A binder at this site on dihydrofolate reductase from Eubacteriales faced a mixed chemical surface: β-strands carrying nonpolar side chains and exposed backbone, bordered by acidic and basic residues. It had to cover the nonpolar parts while compensating any polar group it took out of water. Nothing here was measured, and all structures and outcomes came from structure prediction.

Target sequence: MDLIVAVSSNWAIGKDNDLLFSLKTDMKYFRQNTLEKTVILGRKNLDSFPGGRPLPKRENLVLTHDPAFAREGAVICRSKAEIMDKIADQDPDRVMVIGGAEIYRLFLKDCRRAYVTRIDAAVEDADCFFPNLEEDPDWICTSVSEPMTENGLTFRFCIYENSACFA

Starting antibody Fv: VH: QVQLVESGPGLVQPSQSLSITCTVSGFSLSTVPVHWVRQSPGKGLEWLGVIYVFDKKYYNAAFISRLSITKDNSKSQVFFKMNSLQPNDTAVYYCDRPGTELKPEDYWGQGTLVTVSA VL: DVLMTQSPLSLPVSLGDQASISCRSSQTLLRGGGENLLEWYLQKPGQSPKLLIYKATNRAYGVPDRFSGSGSGTDFTLKISRVEAEDLGVYYCFQSRLKPRTFGGGTKLEIK

The predicted pose of the binder on its target:
């Protein structure tokens, strides 16, 4: 499986009520890299979508400990083990972890690639973070796009590879 | 348009150090890794190591005790240093830029011959 | 280290012949997701190696369709359907799955 995330310069991913940044180019990149795949997300992330609806044209595996939770169009899982069982026969390149912070932490070591949009702006009052992969010896940045500018923000698409999965 | 050019000493005495500079153009060292490979009649093509975008390095274990790879992004240069050369280190030394997910094309320098005298 | 064994070491041909080159690895080059991290290079006399095939089967940019790669796991083949003069040189297989990355010993494609 892989993951996809957008981070600030201090590796912030959000505050409880909003995306940190609104970048059309990054939203297109997210769609392109998740479309027709299985996506793994938390309930809180699902609830933040328009109308609380699962992402269309993707199989949504939603992790929650709530035994009564259900959402039309979503596959509800209660543990990491249940998710791993459901994806066991799938192509690993077609499974994408999309957040949030607790889901990223839970699956990071199982991911082979991280699609990381790095945005050149610090967010000092953020309350949700992604681990700094530059400090992780298992993760190596192998590709970086040319810088792009949108709404006064500079950002780059980076690809990190898990050295346990790649030579 | 993409180009890598190795510049080295040609002739090296035994036990001396080798320094090669790879100068790149048509791309930024801030976007892709650079690898080093050598080619000799006795051992063929050997992968020596890599410097990644954010300066992490990985060396072939056979060379790790005597190899150093560094770079300067602002100069578009990668620096290769190898210590304690012996005659069997005589080879053509290449820098290359293998394809990545974001830049799929593969480019090699023309190579520089390094001869270690007997 | 992953040992890469090519055969034949020398392949004499006439122009227009079909050619086939074998590469075997001491460990599987197949990773999760069904990709084989195996490349083919051609080195012409006096030149650096040039990529022909990546991920076992994909032609690099500008490589003619008379070149094809096949195989999986530990056994790989490069085929040239009709050899042309510009195809002469030494062919190398290369694996990028495990460190150190390793090359085969080469196959020299030459005129009879």
């Amino acid at each position: 499986m892989d993951l996809i995330v957008a981070v600030s310069s201090n590796w912030a991913i959000g505050k409880d009520n909003d995306l940190l940044f609104s970048l059309k180019t990054d939203m297109k990149y997210f769609r392109q890299n998740t479309l027709e795949k299985t996506v793994i997300l938390g309930r809180k992330n699902l609830d933040s979508f328009p109308g609380g609806r699962p992402l269309p044209k993707r199989e949504n595996l939603v992790l929650t400990h709530d035994p009564a939770f259900a959402r039309e169009g979503a596959v509800i899982c209660r543990s990491k083990a249940e998710i791993m069982d459901k994806i066991a026969d799938q192509d690993p390149d077609r499974v994408m972890v999309i957040g949030g912070a607790e889901i990223y932490r839970l699956f990071l070591k199982d991911c082979r690639r991280a699609y990381v949009t790095r945005i050149d702006a610090a967010v000092e009052d953020a309350d949700c973070f992604f681990p700094n992969l530059e400090e992780d010896p298992d993760w190596i940045c192998t590709s970086v796009s040319e810088p792009m500018t949108e709404n006064g923000l500079t950002f780059r698409f980076c690809i990190y590879e898990n050295s346990a999965c790649f030579a | 348009q993409v180009q890598l050019v190795e510049s080295g000493p040609g002739l090296v005495q035994p036990s001396q150090s080798l320094s090669i500079t790879c100068t790149v153009s048509g791309f930024s060292l801030s976007t892709v890794p650079v690898h080093w490979v050598r080619q000799s009649p006795g051992k063929g093509l050997e992968w020596l190591g890599v410097i990644y975008v954010f300066d992490k390095k990985y060396y072939n274990a056979a060379f790790i005790s005597r190899l150093s790879i560094t770079k300067d992004n602002s100069k578009s240069q990668v620096f290769f240093k190898m210590n304690s050369l012996q005659p069997n280190d005589t080879a053509v030394y290449y820098c290359d830029r293998p394809g990545t997910e974001l830049k799929p094309e593969d480019y090699w320098g023309q190579g520089t011959l390094v001869t270690v005298s007997a | 280290d992953v040992l890469m064994t090519q055969s034949p070491l020398s392949l004499p041909v006439s122009l227009g012949d079909q050619a086939s080159i074998s590469c075997r690895s001491s460990q599987t080059l197949l990773r999760g997701g069904g990709e084989n991290l195996l490349e083919w290079y051609l080195q012409k006399p006096g030149q650096s190696p040039k990529l022909l095939i990546y991920k076992a089967t994909n032609r690099a940019y500008g490589v003619p369709d008379r070149f094809s790669g096949s195989g999986s796991g530990t056994d790989f083949t490069l085929k040239i359907s009709r050899v042309e003069a510009e195809d002469l040189g030494v062919y190398y297989c290369f694996q990028s799955r495990l460190k150190p990355r390793t090359f085969g010993g080469g196959t020299k494609l030459e005129i009879k």

Residues are numbered sequentially along each chain. Each design was compared with the best so far, called the parent.

## Design 1

The swaps were heavy-chain Y52H+F54I+K56Q+L102M. In CDR-H2, Y52 had rested on target I140 and T142, F54 had covered E134, C141 and V144, and K56 had hydrogen-bonded to the backbone of D136 and W139. In CDR-H3, L102 had lain against target S143, V144, S145 and I159. The calculation strongly disfavored the combination. No reliable pose emerged, and no single swap could be blamed.

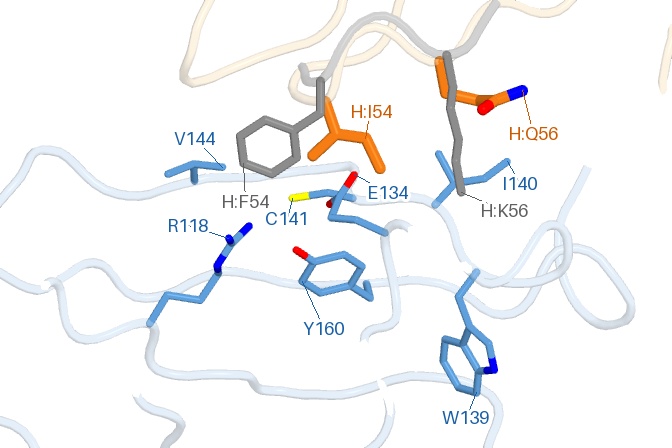
Heavy-chain K56Q+F54I overlaid on the parent's pose near target E134, W139 and C141, with old side chains gray, new ones orange and target residues blue. Each close-up shows one of several predicted models, with close polar atoms joined by dashes; the text follows the consensus of the predictions, so the two can differ.

## Design 2

Heavy-chain T100S+L102G was combined with light-chain G32L+R97P. Beside L102, T100 had hydrogen-bonded to target S143, while G32 and R97 had used their backbones to bond to target R112 and A167, respectively. This set was heavily disfavored, and its placement was uncertain. Glycine removes a packing side chain and proline a backbone NH, either of which might have mattered.

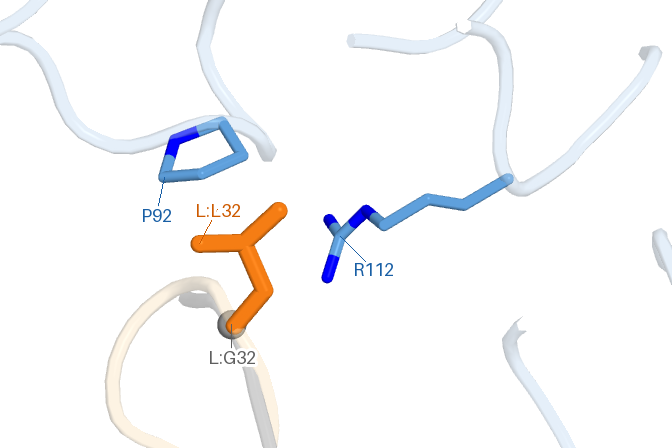
Light-chain G32L overlaid on the parent's pose beside target P92 and R112.

## Design 3

Heavy-chain F54R replaced the ring that had covered target E134, C141 and V144. The calculation came out strongly against it and gave no dependable pose. Although arginine could in principle pair with E134, the patch probably needed nonpolar cover more than a charge partner.

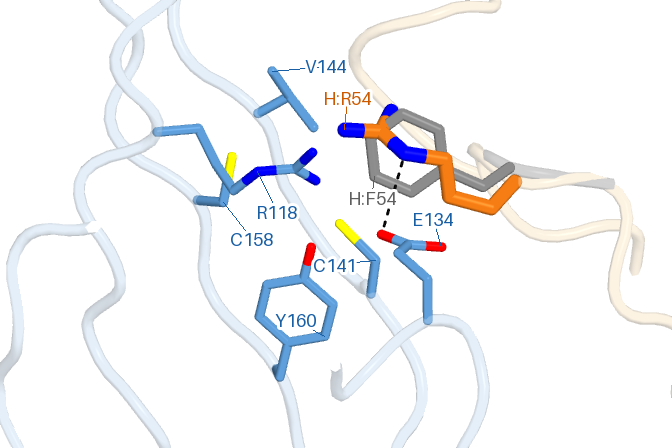
Heavy-chain F54R with target E134, C141 and V144.

## Design 4

This design joined heavy-chain S30W+T31P to light-chain R31P+K99Q. In CDR-H1, S30 had grazed target V144, and T31 had packed against it while sharing a backbone hydrogen bond. Light-chain R31 had touched target F166 near the like charges of R112 and R113, and K99 had contacted A167. The design was sharply disfavored, with no trustworthy pose. The prolines may have distorted their loops, though neither was tested alone.

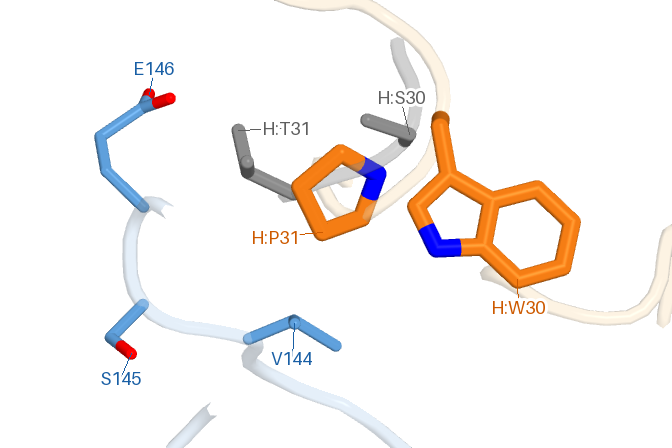
Heavy-chain T31P+S30W overlaid on the parent's pose near target V144, S145 and E146.

## Design 5

Heavy-chain T31D changed the threonine that had packed and hydrogen-bonded against target V144. It was clearly disfavored, and the model could not place the antibody with confidence. A carboxylate was probably a poor substitute for threonine's compact, partly nonpolar side chain beside a valine.

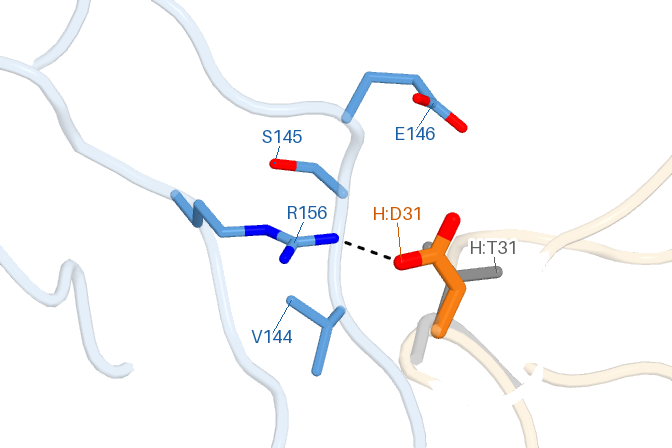
Heavy-chain T31D near target V144, E146 and R156.

## Design 6

Heavy-chain Y52R exchanged the ring lying on target I140 and T142 for a flexible cation. The calculation disfavored this by a wide margin, leaving the pose unresolved. Those branched target side chains probably suited a broad, neutral aromatic face better.

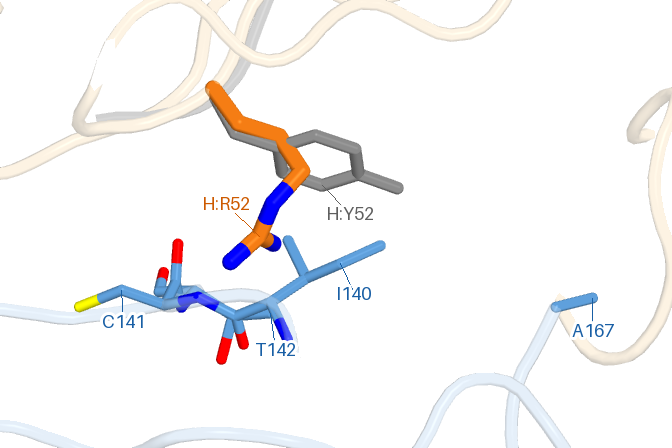
Heavy-chain Y52R overlaid on the parent's pose near target I140, C141 and T142.

## Design 7

Heavy-chain F54E+T100I+L102I came with light-chain G32L. F54 and L102 had both packed on target V144, T100 had bonded to S143, and G32 to R112. Together the swaps were strongly disfavored. No credible pose was available to explain why, though a charge at heavy-chain position 54 recalled design 3.

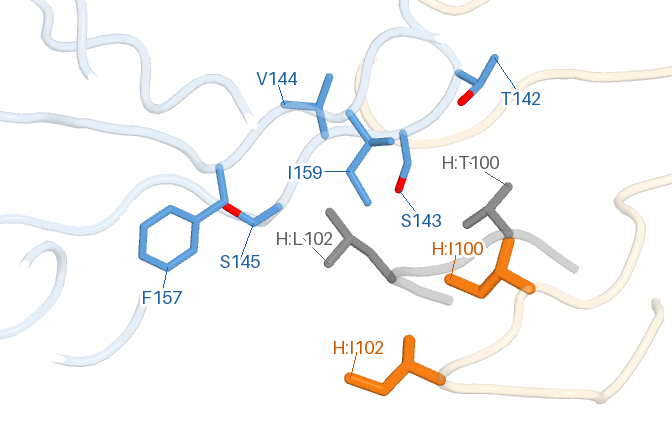
Heavy-chain L102I+T100I overlaid on the parent's pose near target S143, V144 and I159.

## Design 8

Heavy-chain K103Y replaced a CDR-H3 lysine that had formed a salt bridge with target E146. The calculation strongly favored it, and it became the parent. Y103 packed on target S143 and V144 and hydrogen-bonded to the V144 backbone. Elsewhere, heavy-chain K56 gained a bond to the target E134 backbone, while heavy-chain Y52 lost touch with T142 and light-chain G32 lost its bond to R112. A ring that both covered the strand and bonded to it was probably worth more than an exposed ion pair.

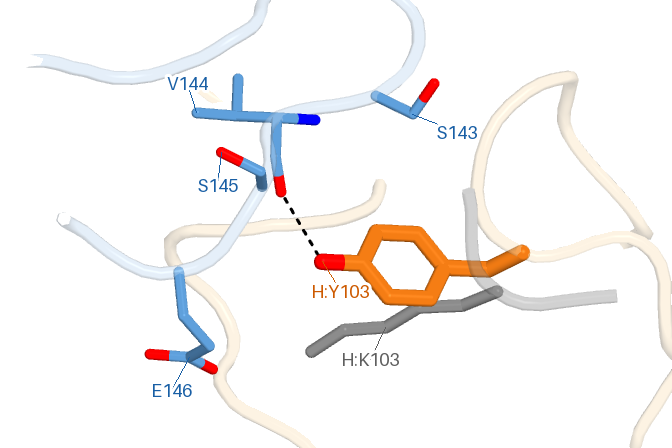
Heavy-chain K103Y with target S143, V144, S145 and E146.

## Design 9

Heavy-chain L102F enlarged the residue that had packed on target S143, V144, S145 and I159 and bonded through its backbone to S143. This swap was clearly favored and was carried forward. F102 kept those contacts and also reached target Y29, F157 and C158. Heavy-chain Y103 gained a bond to the target E146 backbone, although heavy-chain E101 lost its salt bridge with R113. The ring likely filled a nonpolar recess more completely than leucine had.

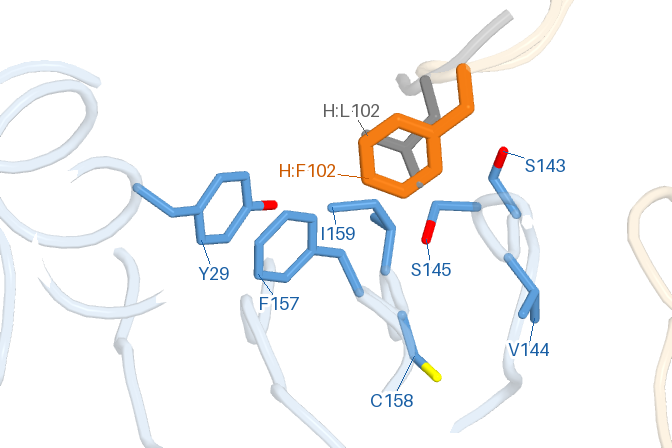
Heavy-chain L102F among target Y29, F157, C158 and I159.

## Design 10

Heavy-chain T31I put a larger branched side chain in place of the threonine against target V144. The calculation plainly disfavored it. I31 kept the backbone hydrogen bond but no longer packed on V144. Heavy-chain P33 also lost contact with target T142, and heavy-chain Y103 and light-chain G32 lost bonds to E146 and R112, respectively. Taken with design 5, this suggested a close fit for threonine's size and polarity.

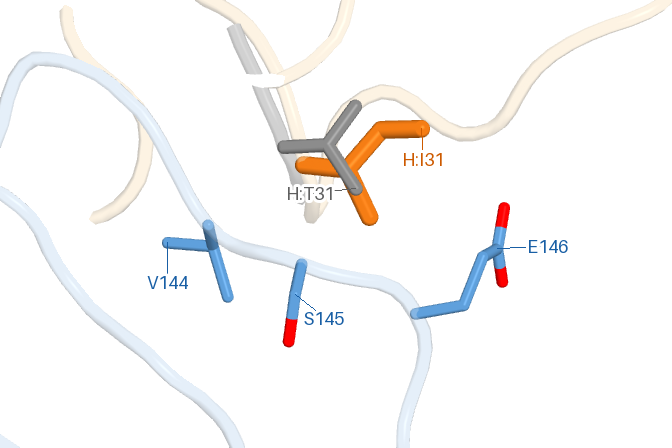
Heavy-chain T31I beside target V144, S145 and E146.

## Design 11

Heavy-chain S30R+F102G+Y103D was paired with light-chain G32D. S30 had skimmed target V144, F102 had occupied the recess by Y29 and F157, Y103 had bonded to V144 and E146, and G32 to R112. The result was heavily disfavored and had no convincing pose. Losing both CDR-H3 rings was a plausible cause, but the other swaps could have contributed.

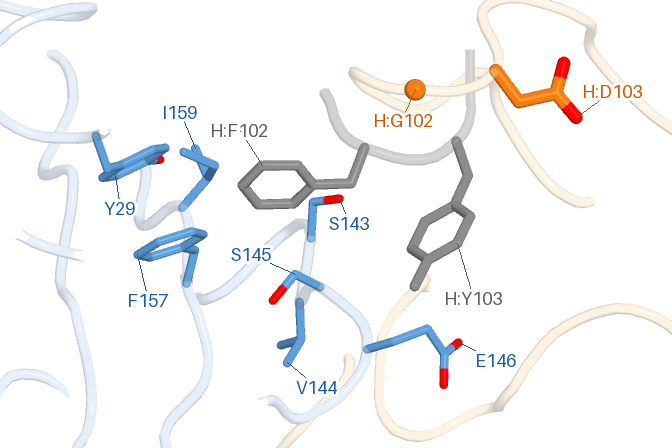
Heavy-chain F102G+Y103D overlaid on the parent's pose near target Y29, E146 and F157.

## Design 12

Heavy-chain V34I altered a CDR-H1 residue with no persistent target contact. The calculation was essentially indifferent, so the parent stayed. I34 also remained clear of the target, which probably explained the small effect, though heavy-chain K56 lost a bond to the target L133 backbone.

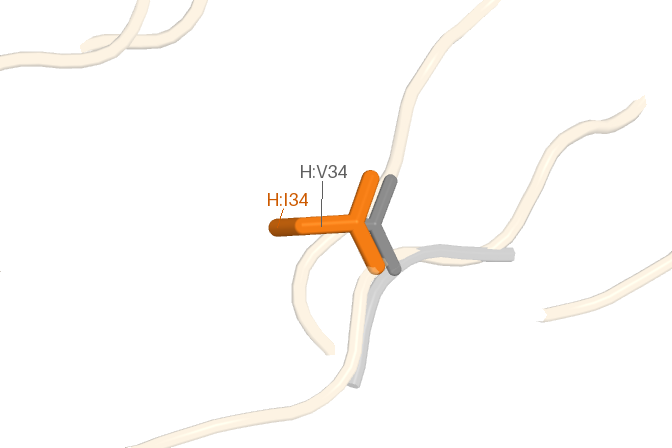
Heavy-chain V34I, with no target residue near enough to draw.

## Design 13

The swaps were heavy-chain S30T+E101D and light-chain L30R+R97M. S30 had brushed target V144, and E101 had packed on I159. L30 had made no lasting contact, and R97 by now only grazed target F166 and A167. The calculation clearly favored the set, which became the parent.

Heavy-chain D101 still touched target I159 and restored the salt bridge with R113, despite lying near the like charge of E161. Heavy-chain T30 only brushed V144, and neither new light-chain residue held a steady contact. The salt bridge was a plausible source of the gain, but no design isolated it.

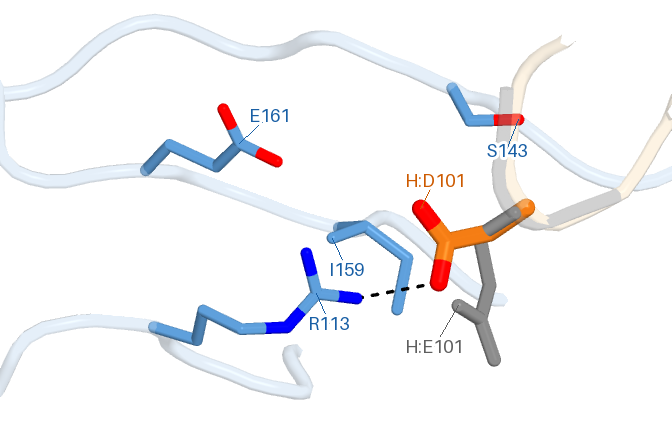
Heavy-chain E101D with target R113, I159 and E161.

## Design 14

Light-chain L37R added a charge at a CDR-L1 position that had no stable contact with the target. It was neither favored nor disfavored to any real degree and was not kept. R37 found no partner on the target either, consistent with a position outside the interface.

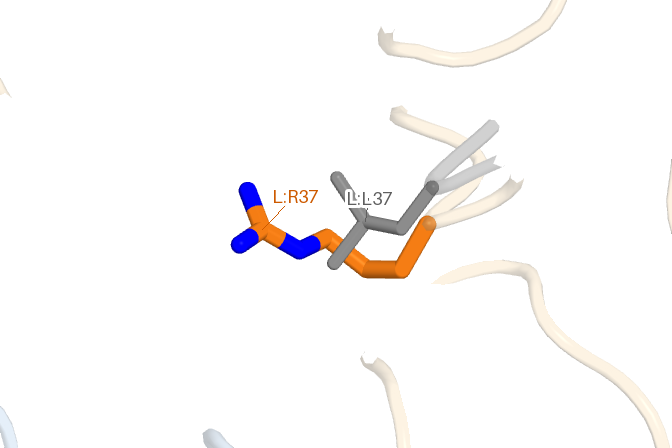
Light-chain L37R, with no target residue within drawing range.

## Design 15

Heavy-chain D101G+F102L+D106N was combined with light-chain R31F. D101 had paired with target R113, F102 had filled the recess, D106 had made no steady contact, and R31 had sat near the like charge of R113. This design was clearly disfavored.

Heavy-chain G101 lacked the salt bridge, L102 no longer reached target Y29 or C158, and heavy-chain T100 and Y103 lost bonds to S143 and E146, respectively. Light-chain F31 packed on target R112, R113 and F166, but any benefit was apparently outweighed. The leucine's reduced reach agreed with design 9.

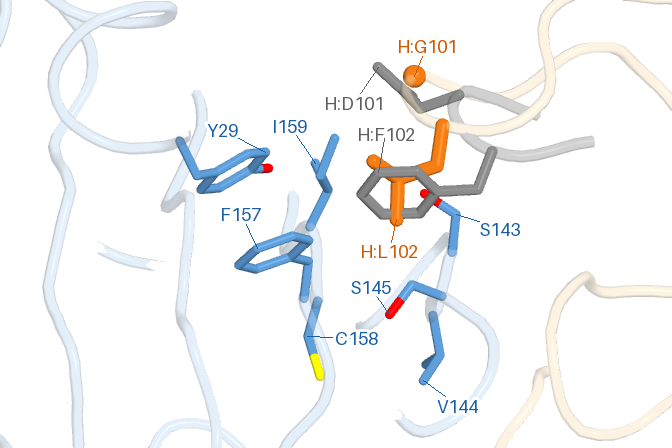
Heavy-chain F102L+D101G near target Y29, S143, F157 and I159.

## What the predictions favored

Design 13 was the best overall, strongly favored over the start and with a confidently predicted interface. It carried heavy-chain S30T+E101D+L102F+K103Y and light-chain L30R+R97M.

Final sequence: VH: QVQLVESGPGLVQPSQSLSITCTVSGFSLTTVPVHWVRQSPGKGLEWLGVIYVFDKKYYNAAFISRLSITKDNSKSQVFFKMNSLQPNDTAVYYCDRPGTDFYPEDYWGQGTLVTVSA VL: DVLMTQSPLSLPVSLGDQASISCRSSQTLRRGGGENLLEWYLQKPGQSPKLLIYKATNRAYGVPDRFSGSGSGTDFTLKISRVEAEDLGVYYCFQSMLKPRTFGGGTKLEIK

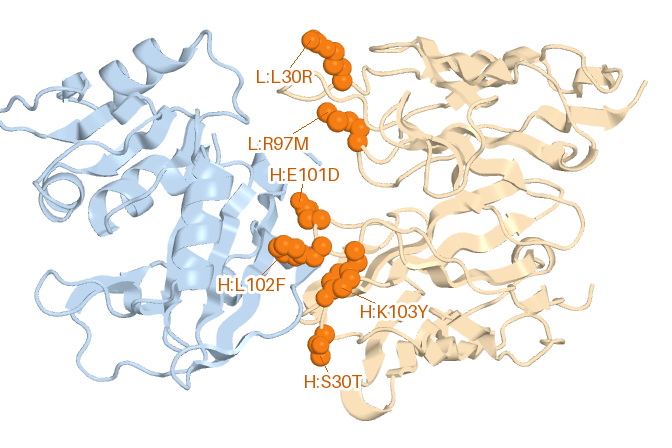
The final complex, with the target pale blue, the binder pale orange and side chains changed from the start as orange spheres.

The predictions favored a heavy chain that covered target I140 through E146 with aromatic rings while hydrogen-bonding to the exposed backbone. The best-supported gains in predicted binding came from tyrosine at heavy-chain 103, bonding to target V144 and E146, and phenylalanine at 102, reaching toward Y29 and F157. Heavy-chain Y52, F54 and T31 were each preferred to the replacements tested alone. An acid at heavy-chain 101 facing target R113 looked useful, on less direct evidence. Heavy-chain K56 and T100 supplied further hydrogen bonds but were never varied alone.

The changes to avoid were arginine in place of either CDR-H2 ring, aspartate or isoleucine at heavy-chain 31, and a smaller side chain at heavy-chain 102. Swaps at heavy-chain 34 and light-chain 37, away from the target, offered little.